# Side-chain swaps in an antibody Fv modelled against a dodecin family protein

The starting design was an antibody Fv, modelled against the strands and an adjoining helix of a dodecin family protein from Actinomycetota. No experiments informed this work: all structures and binding effects were predicted computationally.

Target sequence: MRYAEIRLVSGDVHAVEGTLEEVEKGLSDAARSGQARLAWFKEHDTGDQIGINPAHVAVLRASETSD

Starting design: VH: EVQLVESGGGLVQPGGSLRLSCAASGFTFSDYEMHWVRQAPGKGLEWVASIYPDTGRTYYADSVKGRFTISADTSKNTAYLQMNSLRAEDTAVYYCARGIEYRPGYPTIALDYWGQGTLVTVSS VL: DIQMTQSPSSLSASVGDRVTITCRASQSIYDFLAWYQQKPGKAPKLLIYSASTLYSGVPSRFSGSRSGTDFTLTISSLQPEDFATYYCQQALKLPWTFGQGTKVEIK

The two are predicted to dock like this:
Amino acid sequence: MRYAEIRLVSGDVHAVEGTLEEVEKGLSDAARSGQARLAWFKEHDTGDQIGINPAHVAVLRASETSD
Amino acid sequence: EVQLVESGGGLVQPGGSLRLSCAASGFTFSDYEMHWVRQAPGKGLEWVASIYPDTGRTYYADSVKGRFTISADTSKNTAYLQMNSLRAEDTAVYYCARGIEYRPGYPTIALDYWGQGTLVTVSS
Amino acid sequence: DIQMTQSPSSLSASVGDRVTITCRASQSIYDFLAWYQQKPGKAPKLLIYSASTLYSGVPSRFSGSRSGTDFTLTISSLQPEDFATYYCQQALKLPWTFGQGTKVEIK
């Protein structure tokens, strides 16, 4: 499994577990809720849960690792 | 139907090594995080290590980092915990447990199946 | 690390009593809290996840709630099979941490 990088409009970048497709779907599902619902991911480097506001996402890109 | 069976516990001297196994059945192994949680005699629960079997990504408690290695063999549906440089404070029952399936975009929250545990005793 | 402070450490109650166990997180963990039941010589069993969601097969007399960083497990009418030790666990950040446990003894 690869991780995806989420760049926020602030410029902050977060690496999260999941394929590009899975992460995009997670962001899309949260955005569709219309309640400022966070999309929760496992952060790649820490294993922590991180909540991403889909309205603040600027760029989504896949990253590959040999881990 | 879901089963987790630990093995490999025993008595070992300080500085010794043991390898624990967690044989899994009844679910798609690669879809789930696998965890080791330990409980010293008469004490509470302490998280030790985690692995995603699909990718091999691993996480460790500070108390075991550098000494323990979690691994998985997806062809055998088995997780392992290699324990090196064992200390008296590592004495515990070691449980393997399955995390609720990770869905990117949704919270991951609990350990829903646990094995029976295997006792590791580190004593001179 | 997020510390989970559980209280009381033990209690005695009669069959039929309402039992309340509390757990406080040292910082916000949102709803990332689970409750487990453990009987002597057995592995823990999941009761509640996401602070208030009852796990499949768990009797409805168990409930969970959150107020800020304070979490509560309630057993509305204690049964003889509820004699066990109960643990809370936060699942927001690694290391996952557990409360120290609450032993429930039946009079």

Residues were numbered sequentially along each chain. In CDR-H3, heavy-chain Tyr102 hydrogen-bonded to the backbone of target Glu17 and Lys42, while heavy-chain Gly105 and Tyr106 made backbone hydrogen bonds with target Trp40. Heavy-chain Pro107 and light-chain Tyr30 and Phe32 lay against that tryptophan. Heavy-chain Glu33 formed a salt bridge with target Lys42, and CDR-H2 and CDR-L3 covered much of the target's stretch from His44 to Gln49. Each step applied a few swaps to the running best, initially this design.

## Step 1: Thr108Asp, Tyr30Asp and Lys93Arg

Heavy-chain Thr108Asp with light-chain Tyr30Asp and Lys93Arg was predicted to be affinity-reducing. Thr108 had grazed target Gln49, Tyr30 had rested on target Trp40, and Lys93 had touched target Asp48. The variant could not be placed reliably, perhaps because aspartate made a poor partner for the tryptophan ring.

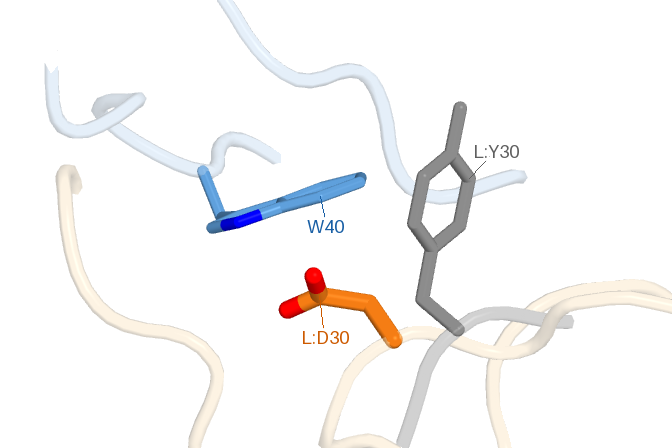
Light-chain Tyr30Asp beside target Trp40, with the old side chain gray, the new one orange and target residues blue. Only one of the repeated predictions is pictured each time, with dashes for its possible hydrogen bonds; a bond that most other predictions lack is treated as absent in the text.

## Step 2: Tyr106Phe and Lys93Ala

Following heavy-chain Tyr106Phe and light-chain Lys93Ala, the modelled complex was less stable, and its arrangement was uncertain. Phenylalanine lacked the hydroxyl with which Tyr106 could hydrogen-bond to target Asp29. That was a plausible cost, although the shortening of Lys93 beside target Asp48 may also have contributed.

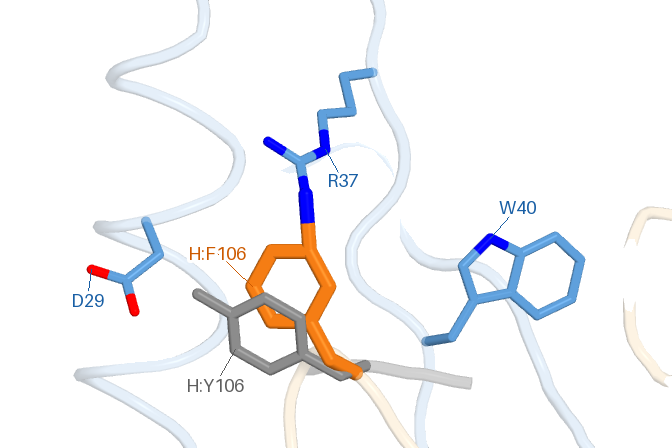
Heavy-chain Tyr106Phe with target Asp29, Arg37 and Trp40.

## Step 3: Tyr52Trp and Gly105Leu

Heavy-chain Tyr52Trp and Gly105Leu, compared with the running best, were predicted to reduce affinity sharply. Tyr52 had leaned on target Lys42, and Gly105 had paired with the backbone of target Trp40. No dependable pose emerged; a leucine may have crowded that close approach between backbones.

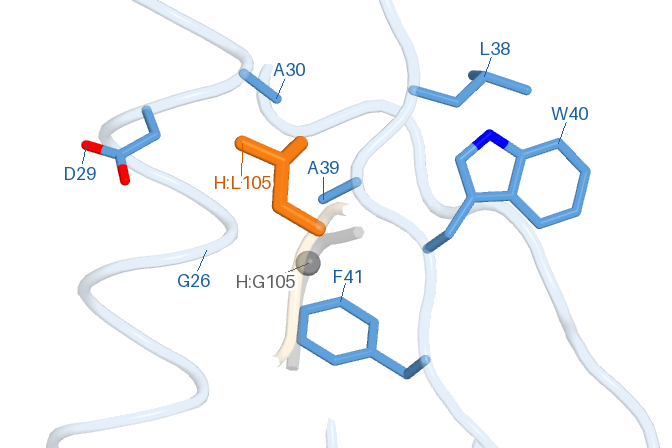
Heavy-chain Gly105Leu among target Gly26, Asp29, Trp40 and Phe41.

## Step 4: Arg103Ser, Gly105Ser and Phe32Asn

With heavy-chain Arg103Ser and Gly105Ser and light-chain Phe32Asn, the computed interaction lost much of its strength, and the pose was unresolved. Arg103 had only brushed target Trp40, whereas Phe32 had covered both it and target Gln49. Losing that aromatic face, or adding even a small side chain in place of Gly105, could have been responsible.

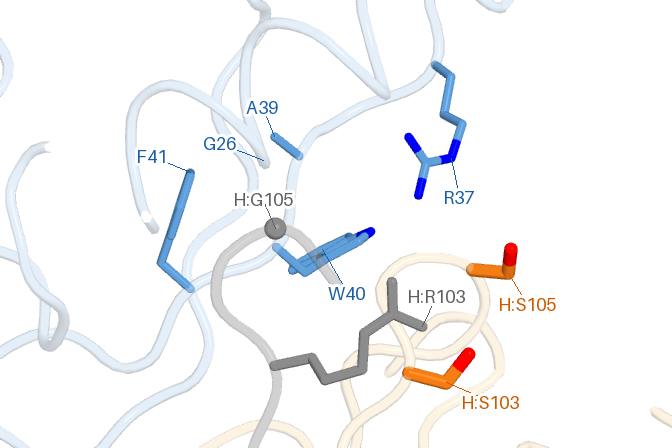
Heavy-chain Gly105Ser and Arg103Ser, laid onto the earlier pose, near target Gly26, Trp40 and Phe41.

## Step 5: Ala91Gly and Lys93Glu

For the light-chain Ala91Gly and Lys93Glu variant, predicted binding improved greatly, and it became the running best. These CDR-L3 positions had touched target Gln49 (faintly) and Asp48, respectively, but neither new residue held a steady contact. Heavy-chain Tyr59 exchanged its backbone partner from target His44 to Thr46, while heavy-chain Asp54 and Arg103 approached like charges at target Glu17 and Lys25. The contacts did not explain the gain.

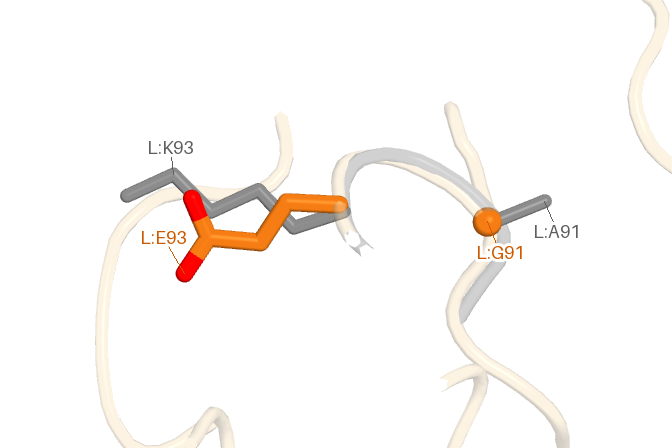
Light-chain Lys93Glu and Ala91Gly, with the old binder laid onto the new pose and no target residue close enough to draw.

## Step 6: Ile109Ala and Leu94Thr

Heavy-chain Ile109Ala with light-chain Leu94Thr was predicted to be affinity-enhancing, and both swaps were carried forward. Ile109 had pressed against target Gln49, which alanine scarcely reached; light-chain position 94 had no persistent contact before or after. Light-chain Gly91 gained a backbone hydrogen bond to that glutamine and light-chain Leu92 settled against it, suggesting that reduced bulk let CDR-L3 approach. Heavy-chain Asp54 also met target Met1.

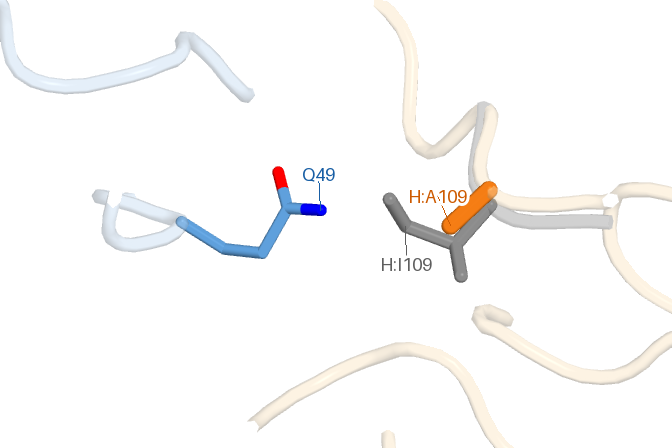
Heavy-chain Ile109Ala beside target Gln49.

## Step 7: Asp54Glu and Gly99Leu

Following heavy-chain Asp54Glu and Gly99Leu, the complex was computed to be less stable. Glutamate lost the aspartate's contact with target Met1, and neither Gly99 nor its replacement engaged the target. Heavy-chain Tyr52 also left target Lys42, and the new CDR-L3 contacts with target Gln49 disappeared. These losses may have explained the decline, but could not be assigned to either swap.

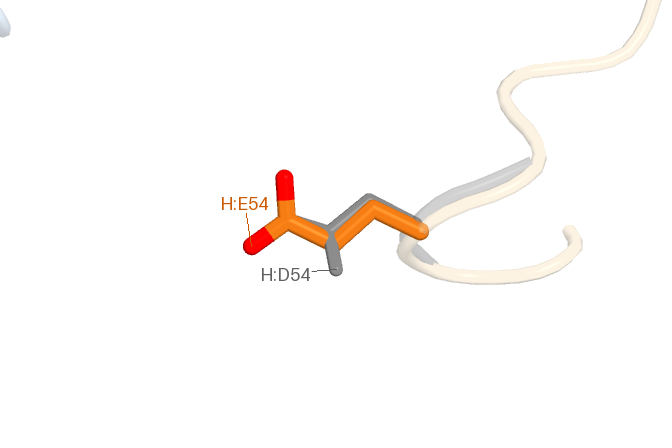
Heavy-chain Asp54Glu, with the old binder laid onto the new pose and no target residue within drawing range.

## Step 8: Tyr52Lys, Gly99Leu and Glu101Leu

Heavy-chain Tyr52Lys, Gly99Leu and Glu101Leu were predicted to enhance affinity, and this variant became the running best. The pose shifted: where Tyr52 had rested on target Lys42, lysine only skimmed target Gly47. Heavy-chain Glu33 lost its salt bridge, while heavy-chain Thr108 gained a backbone hydrogen bond to target Gln49. Neither leucine, like the residues replaced, made steady target contact, so any benefit from them was presumably indirect. Gly99Leu had now accompanied both a loss and a gain, leaving its own effect unknown.

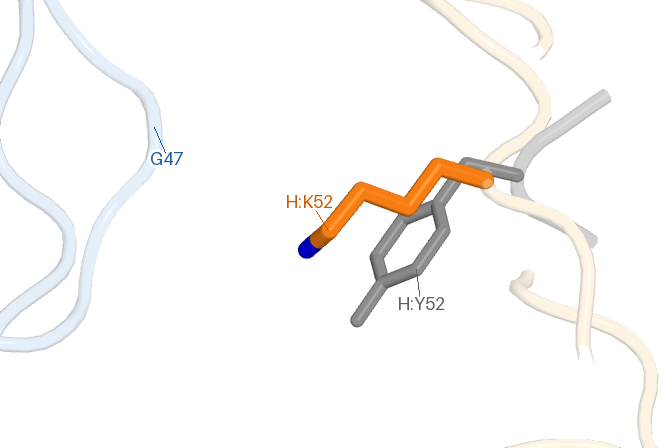
Heavy-chain Tyr52Lys near target Gly47, with the old binder laid onto the new pose.

## Step 9: Thr108Tyr and Tyr30Ser

With heavy-chain Thr108Tyr and light-chain Tyr30Ser, the modelled interaction weakened markedly against the running best. Tyr108 gave up the threonine's backbone bond to target Gln49, although it lay against target Lys42 and Gln49 and bonded to the backbone of target Gly47. Ser30 hardly reached target Trp40, whereas Tyr30 had covered it and target Leu38. The added contacts apparently did not repay these losses.

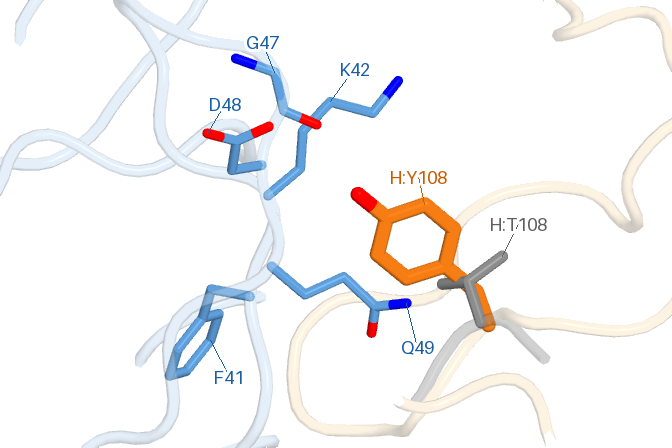
Heavy-chain Thr108Tyr with target Lys42, Gly47 and Gln49.

## Step 10: Tyr102Ser and Tyr30Ile

For the heavy-chain Tyr102Ser and light-chain Tyr30Ile variant, predicted binding deteriorated severely. Tyr102 had spanned target Glu17, Phe41 and Lys42. Serine still bonded to target Glu17 and touched Lys42, but lost Phe41 and the bonds to the target backbone. Ile30 retained target Trp40 but not Leu38. New salt bridges from heavy-chain Lys52 and Arg57 to target Asp48 seemingly could not replace the two rings.

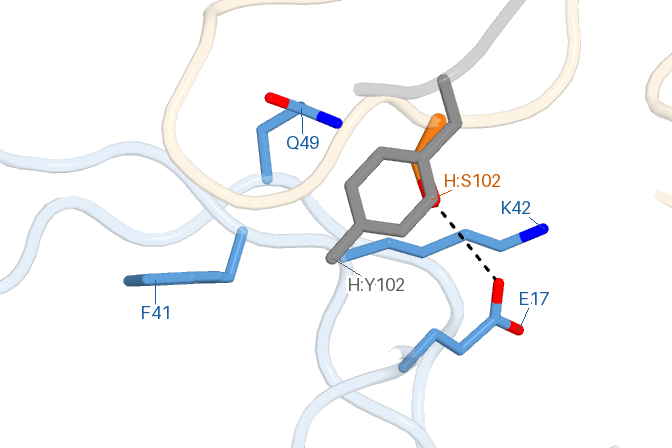
Heavy-chain Tyr102Ser with target Glu17, Phe41 and Lys42.

## Step 11: Tyr30Ser and Asp31Leu

Light-chain Tyr30Ser with Asp31Leu was computed to be affinity-reducing. Serine offered target Trp40 a hydrogen bond in place of the tyrosine's broad contact with target Leu38 and Trp40. Leucine lay against target Arg37 but could not keep the aspartate's salt bridge. Either exchange may have matched CDR-L1 less well to this patch.

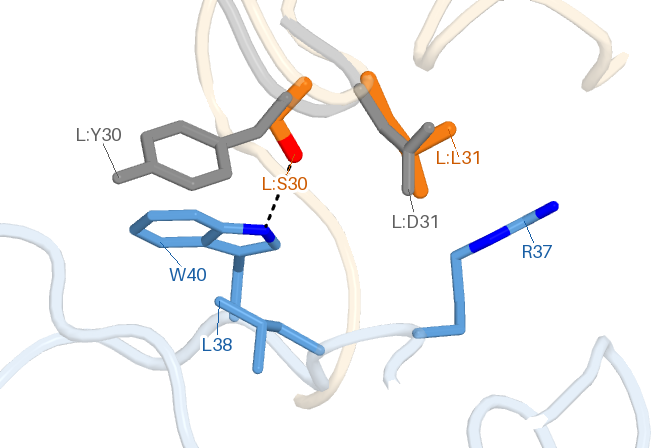
Light-chain Tyr30Ser and Asp31Leu with target Arg37, Leu38 and Trp40.

## Step 12: Tyr102Pro and Pro107Ile

Following heavy-chain Tyr102Pro and Pro107Ile, the predicted complex was far less stable. Pro102 kept none of the tyrosine's contacts, while Ile107 still met target Trp40. The pose moved, restoring the heavy-chain Glu33 salt bridge but breaking that between light-chain Asp31 and target Arg37. Relocating a rigid proline may also have distorted CDR-H3.

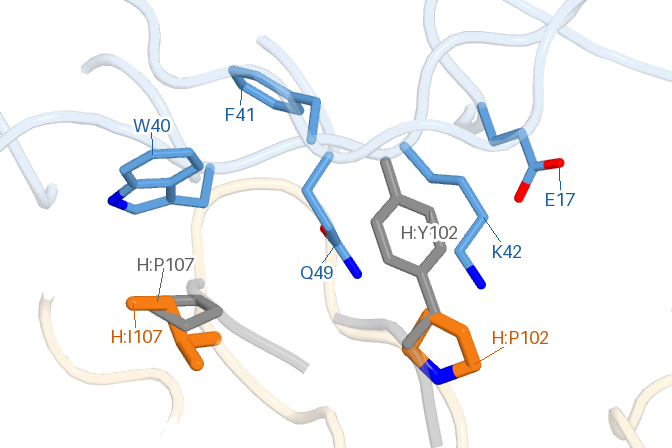
Heavy-chain Tyr102Pro and Pro107Ile with target Glu17, Trp40, Phe41 and Lys42.

## Step 13: Pro104Gln, Tyr106Lys and Tyr30Ser

Heavy-chain Pro104Gln and Tyr106Lys with light-chain Tyr30Ser were predicted to reduce affinity greatly, and gave no trustworthy pose. Pro104 had nestled against target Glu22 and Phe41, Tyr106 against target Asp29, and Tyr30 against target Leu38 and Trp40. Lysine could in principle have paired with the aspartate, but charge apparently did not compensate for removing three rings.

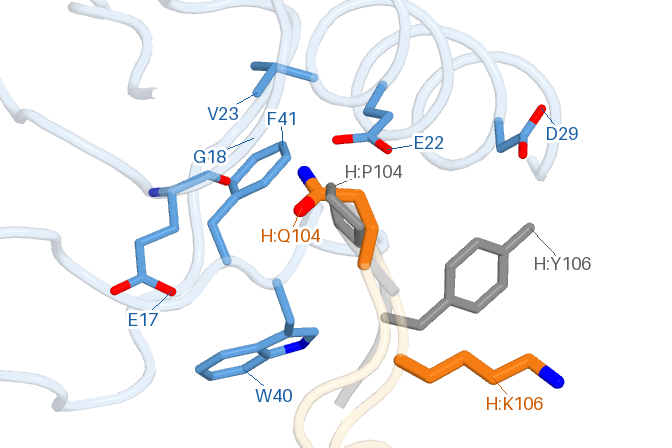
Heavy-chain Pro104Gln and Tyr106Lys with target Glu22, Asp29, Trp40 and Phe41.

## Step 14: Pro107Ala and Phe32Asp

With heavy-chain Pro107Ala and light-chain Phe32Asp, the computed interaction lost considerable strength. Both smaller residues still touched target Trp40, and Asp32 hydrogen-bonded to target Gln49, which the phenylalanine had covered. However, the pose shifted and heavy-chain Tyr106 lost its bond to target Asp29, suggesting that the original pair helped seat CDR-H3.

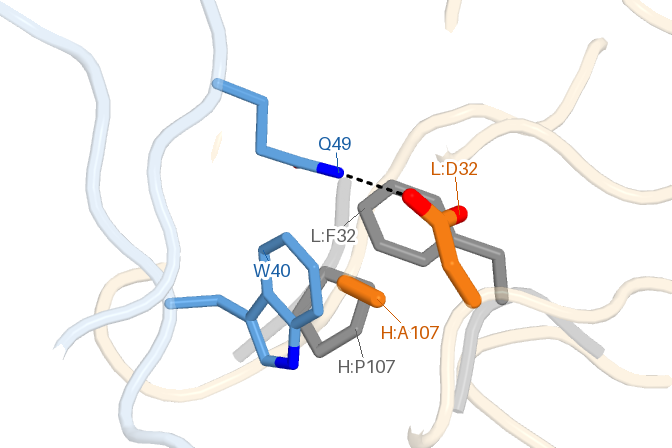
Light-chain Phe32Asp and heavy-chain Pro107Ala with target Trp40 and Gln49.

## Step 15: Arg103His, Gly105Leu and Asp31Glu

For the variant combining heavy-chain Arg103His and Gly105Leu with light-chain Asp31Glu, predicted binding deteriorated sharply, leaving no credible pose. Histidine might have eased repulsion from target Lys25, and glutamate preserved the charge that had paired with target Arg37. Suspicion therefore fell on crowding by Leu105, although this swap was not isolated.

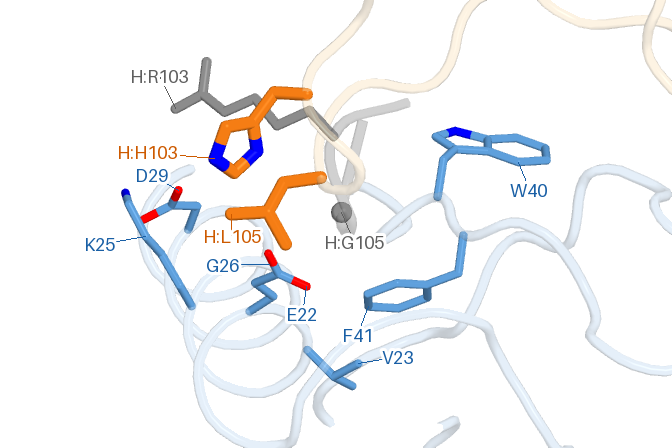
Heavy-chain Gly105Leu and Arg103His with target Lys25, Gly26, Trp40 and Phe41.

## Step 16: Gly105Ser and Pro107Met

Heavy-chain Gly105Ser with Pro107Met was predicted to be strongly affinity-reducing, and the variant could not be positioned with confidence. Both original residues had engaged target Trp40, glycine through its backbone and proline through its ring. Replacing them may have altered the loop shape that this strand required.

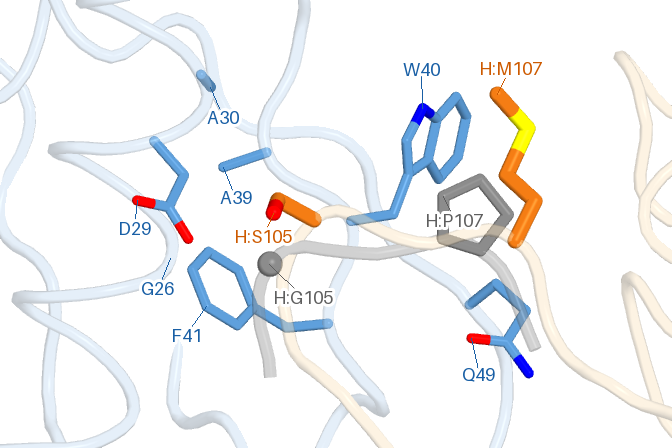
Heavy-chain Gly105Ser and Pro107Met with target Gly26, Trp40 and Phe41.

## Step 17: Pro104Gly, Tyr106Thr and Tyr30Trp

Following heavy-chain Pro104Gly and Tyr106Thr and light-chain Tyr30Trp, the modelled complex was much less stable. Trp30 preserved the contacts with target Leu38 and Trp40, but Gly104 and Thr106 no longer engaged the target. In the shifted pose, heavy-chain Tyr102 also lost its backbone partners, pointing to disruption of CDR-H3 as the likelier cause.

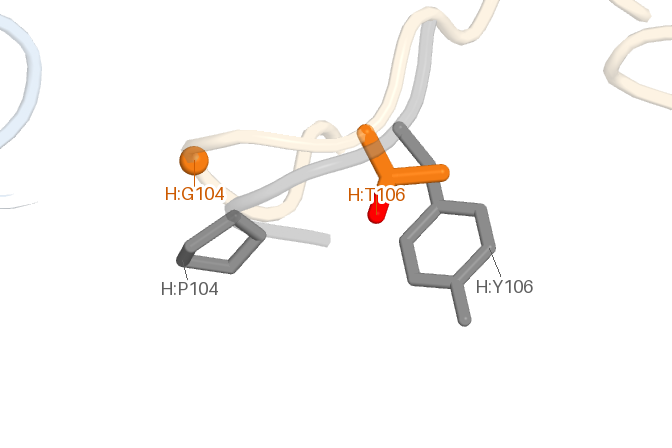
Heavy-chain Pro104Gly and Tyr106Thr, with the old binder laid onto the new pose and no target residue near enough to draw.

## The final design and the target's preferences

The best design overall came from step 8, with a confidently modelled interface and far stronger predicted binding than the start. It carried heavy-chain Tyr52Lys, Gly99Leu, Glu101Leu and Ile109Ala, and light-chain Ala91Gly, Lys93Glu and Leu94Thr.

Final design: VH: EVQLVESGGGLVQPGGSLRLSCAASGFTFSDYEMHWVRQAPGKGLEWVASIKPDTGRTYYADSVKGRFTISADTSKNTAYLQMNSLRAEDTAVYYCARLILYRPGYPTAALDYWGQGTLVTVSS VL: DIQMTQSPSSLSASVGDRVTITCRASQSIYDFLAWYQQKPGKAPKLLIYSASTLYSGVPSRFSGSRSGTDFTLTISSLQPEDFATYYCQQGLETPWTFGQGTKVEIK

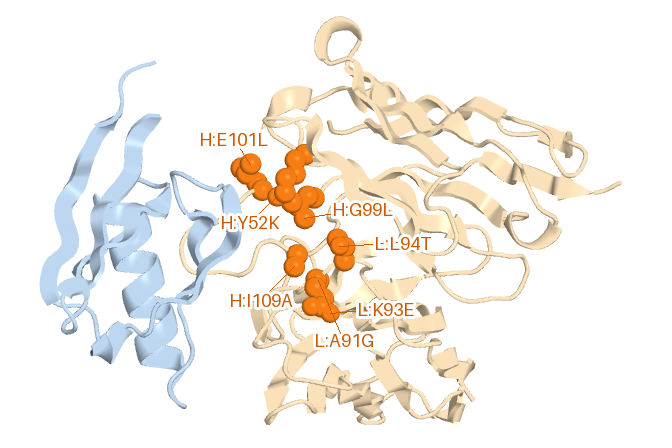
The whole final complex, with the target pale blue, the binder pale orange and side chains differing from the start as orange spheres.

Because swaps always came in groups, preferences at single positions remained inferences. The predictions favored an intact CDR-H3 tip: heavy-chain Tyr102 reaching across target Glu17, Phe41 and Lys42, Pro104 against target Glu22 and Phe41, Gly105 allowing backbone pairing with target Trp40, and Tyr106 bonding to target Asp29. They also favored rings around target Trp40, supplied by heavy-chain Pro107 and light-chain Tyr30 and Phe32.

At the margins, acidic light-chain Asp31 and heavy-chain Asp54 paired with target Arg37 and Lys42 in the final model, and compact heavy-chain Thr108 and Ala109 appeared to suit the region near target Gln49. Like charges from heavy-chain Arg103 and light-chain Arg66, near target Lys25 and Arg37, were tolerated. The gains came from swaps outside the central contacts. The predictions argued against adding a side chain at heavy-chain position 105, replacing the CDR-H3 prolines, or trading the central aromatic residues for small or charged ones, even when new hydrogen bonds or salt bridges appeared.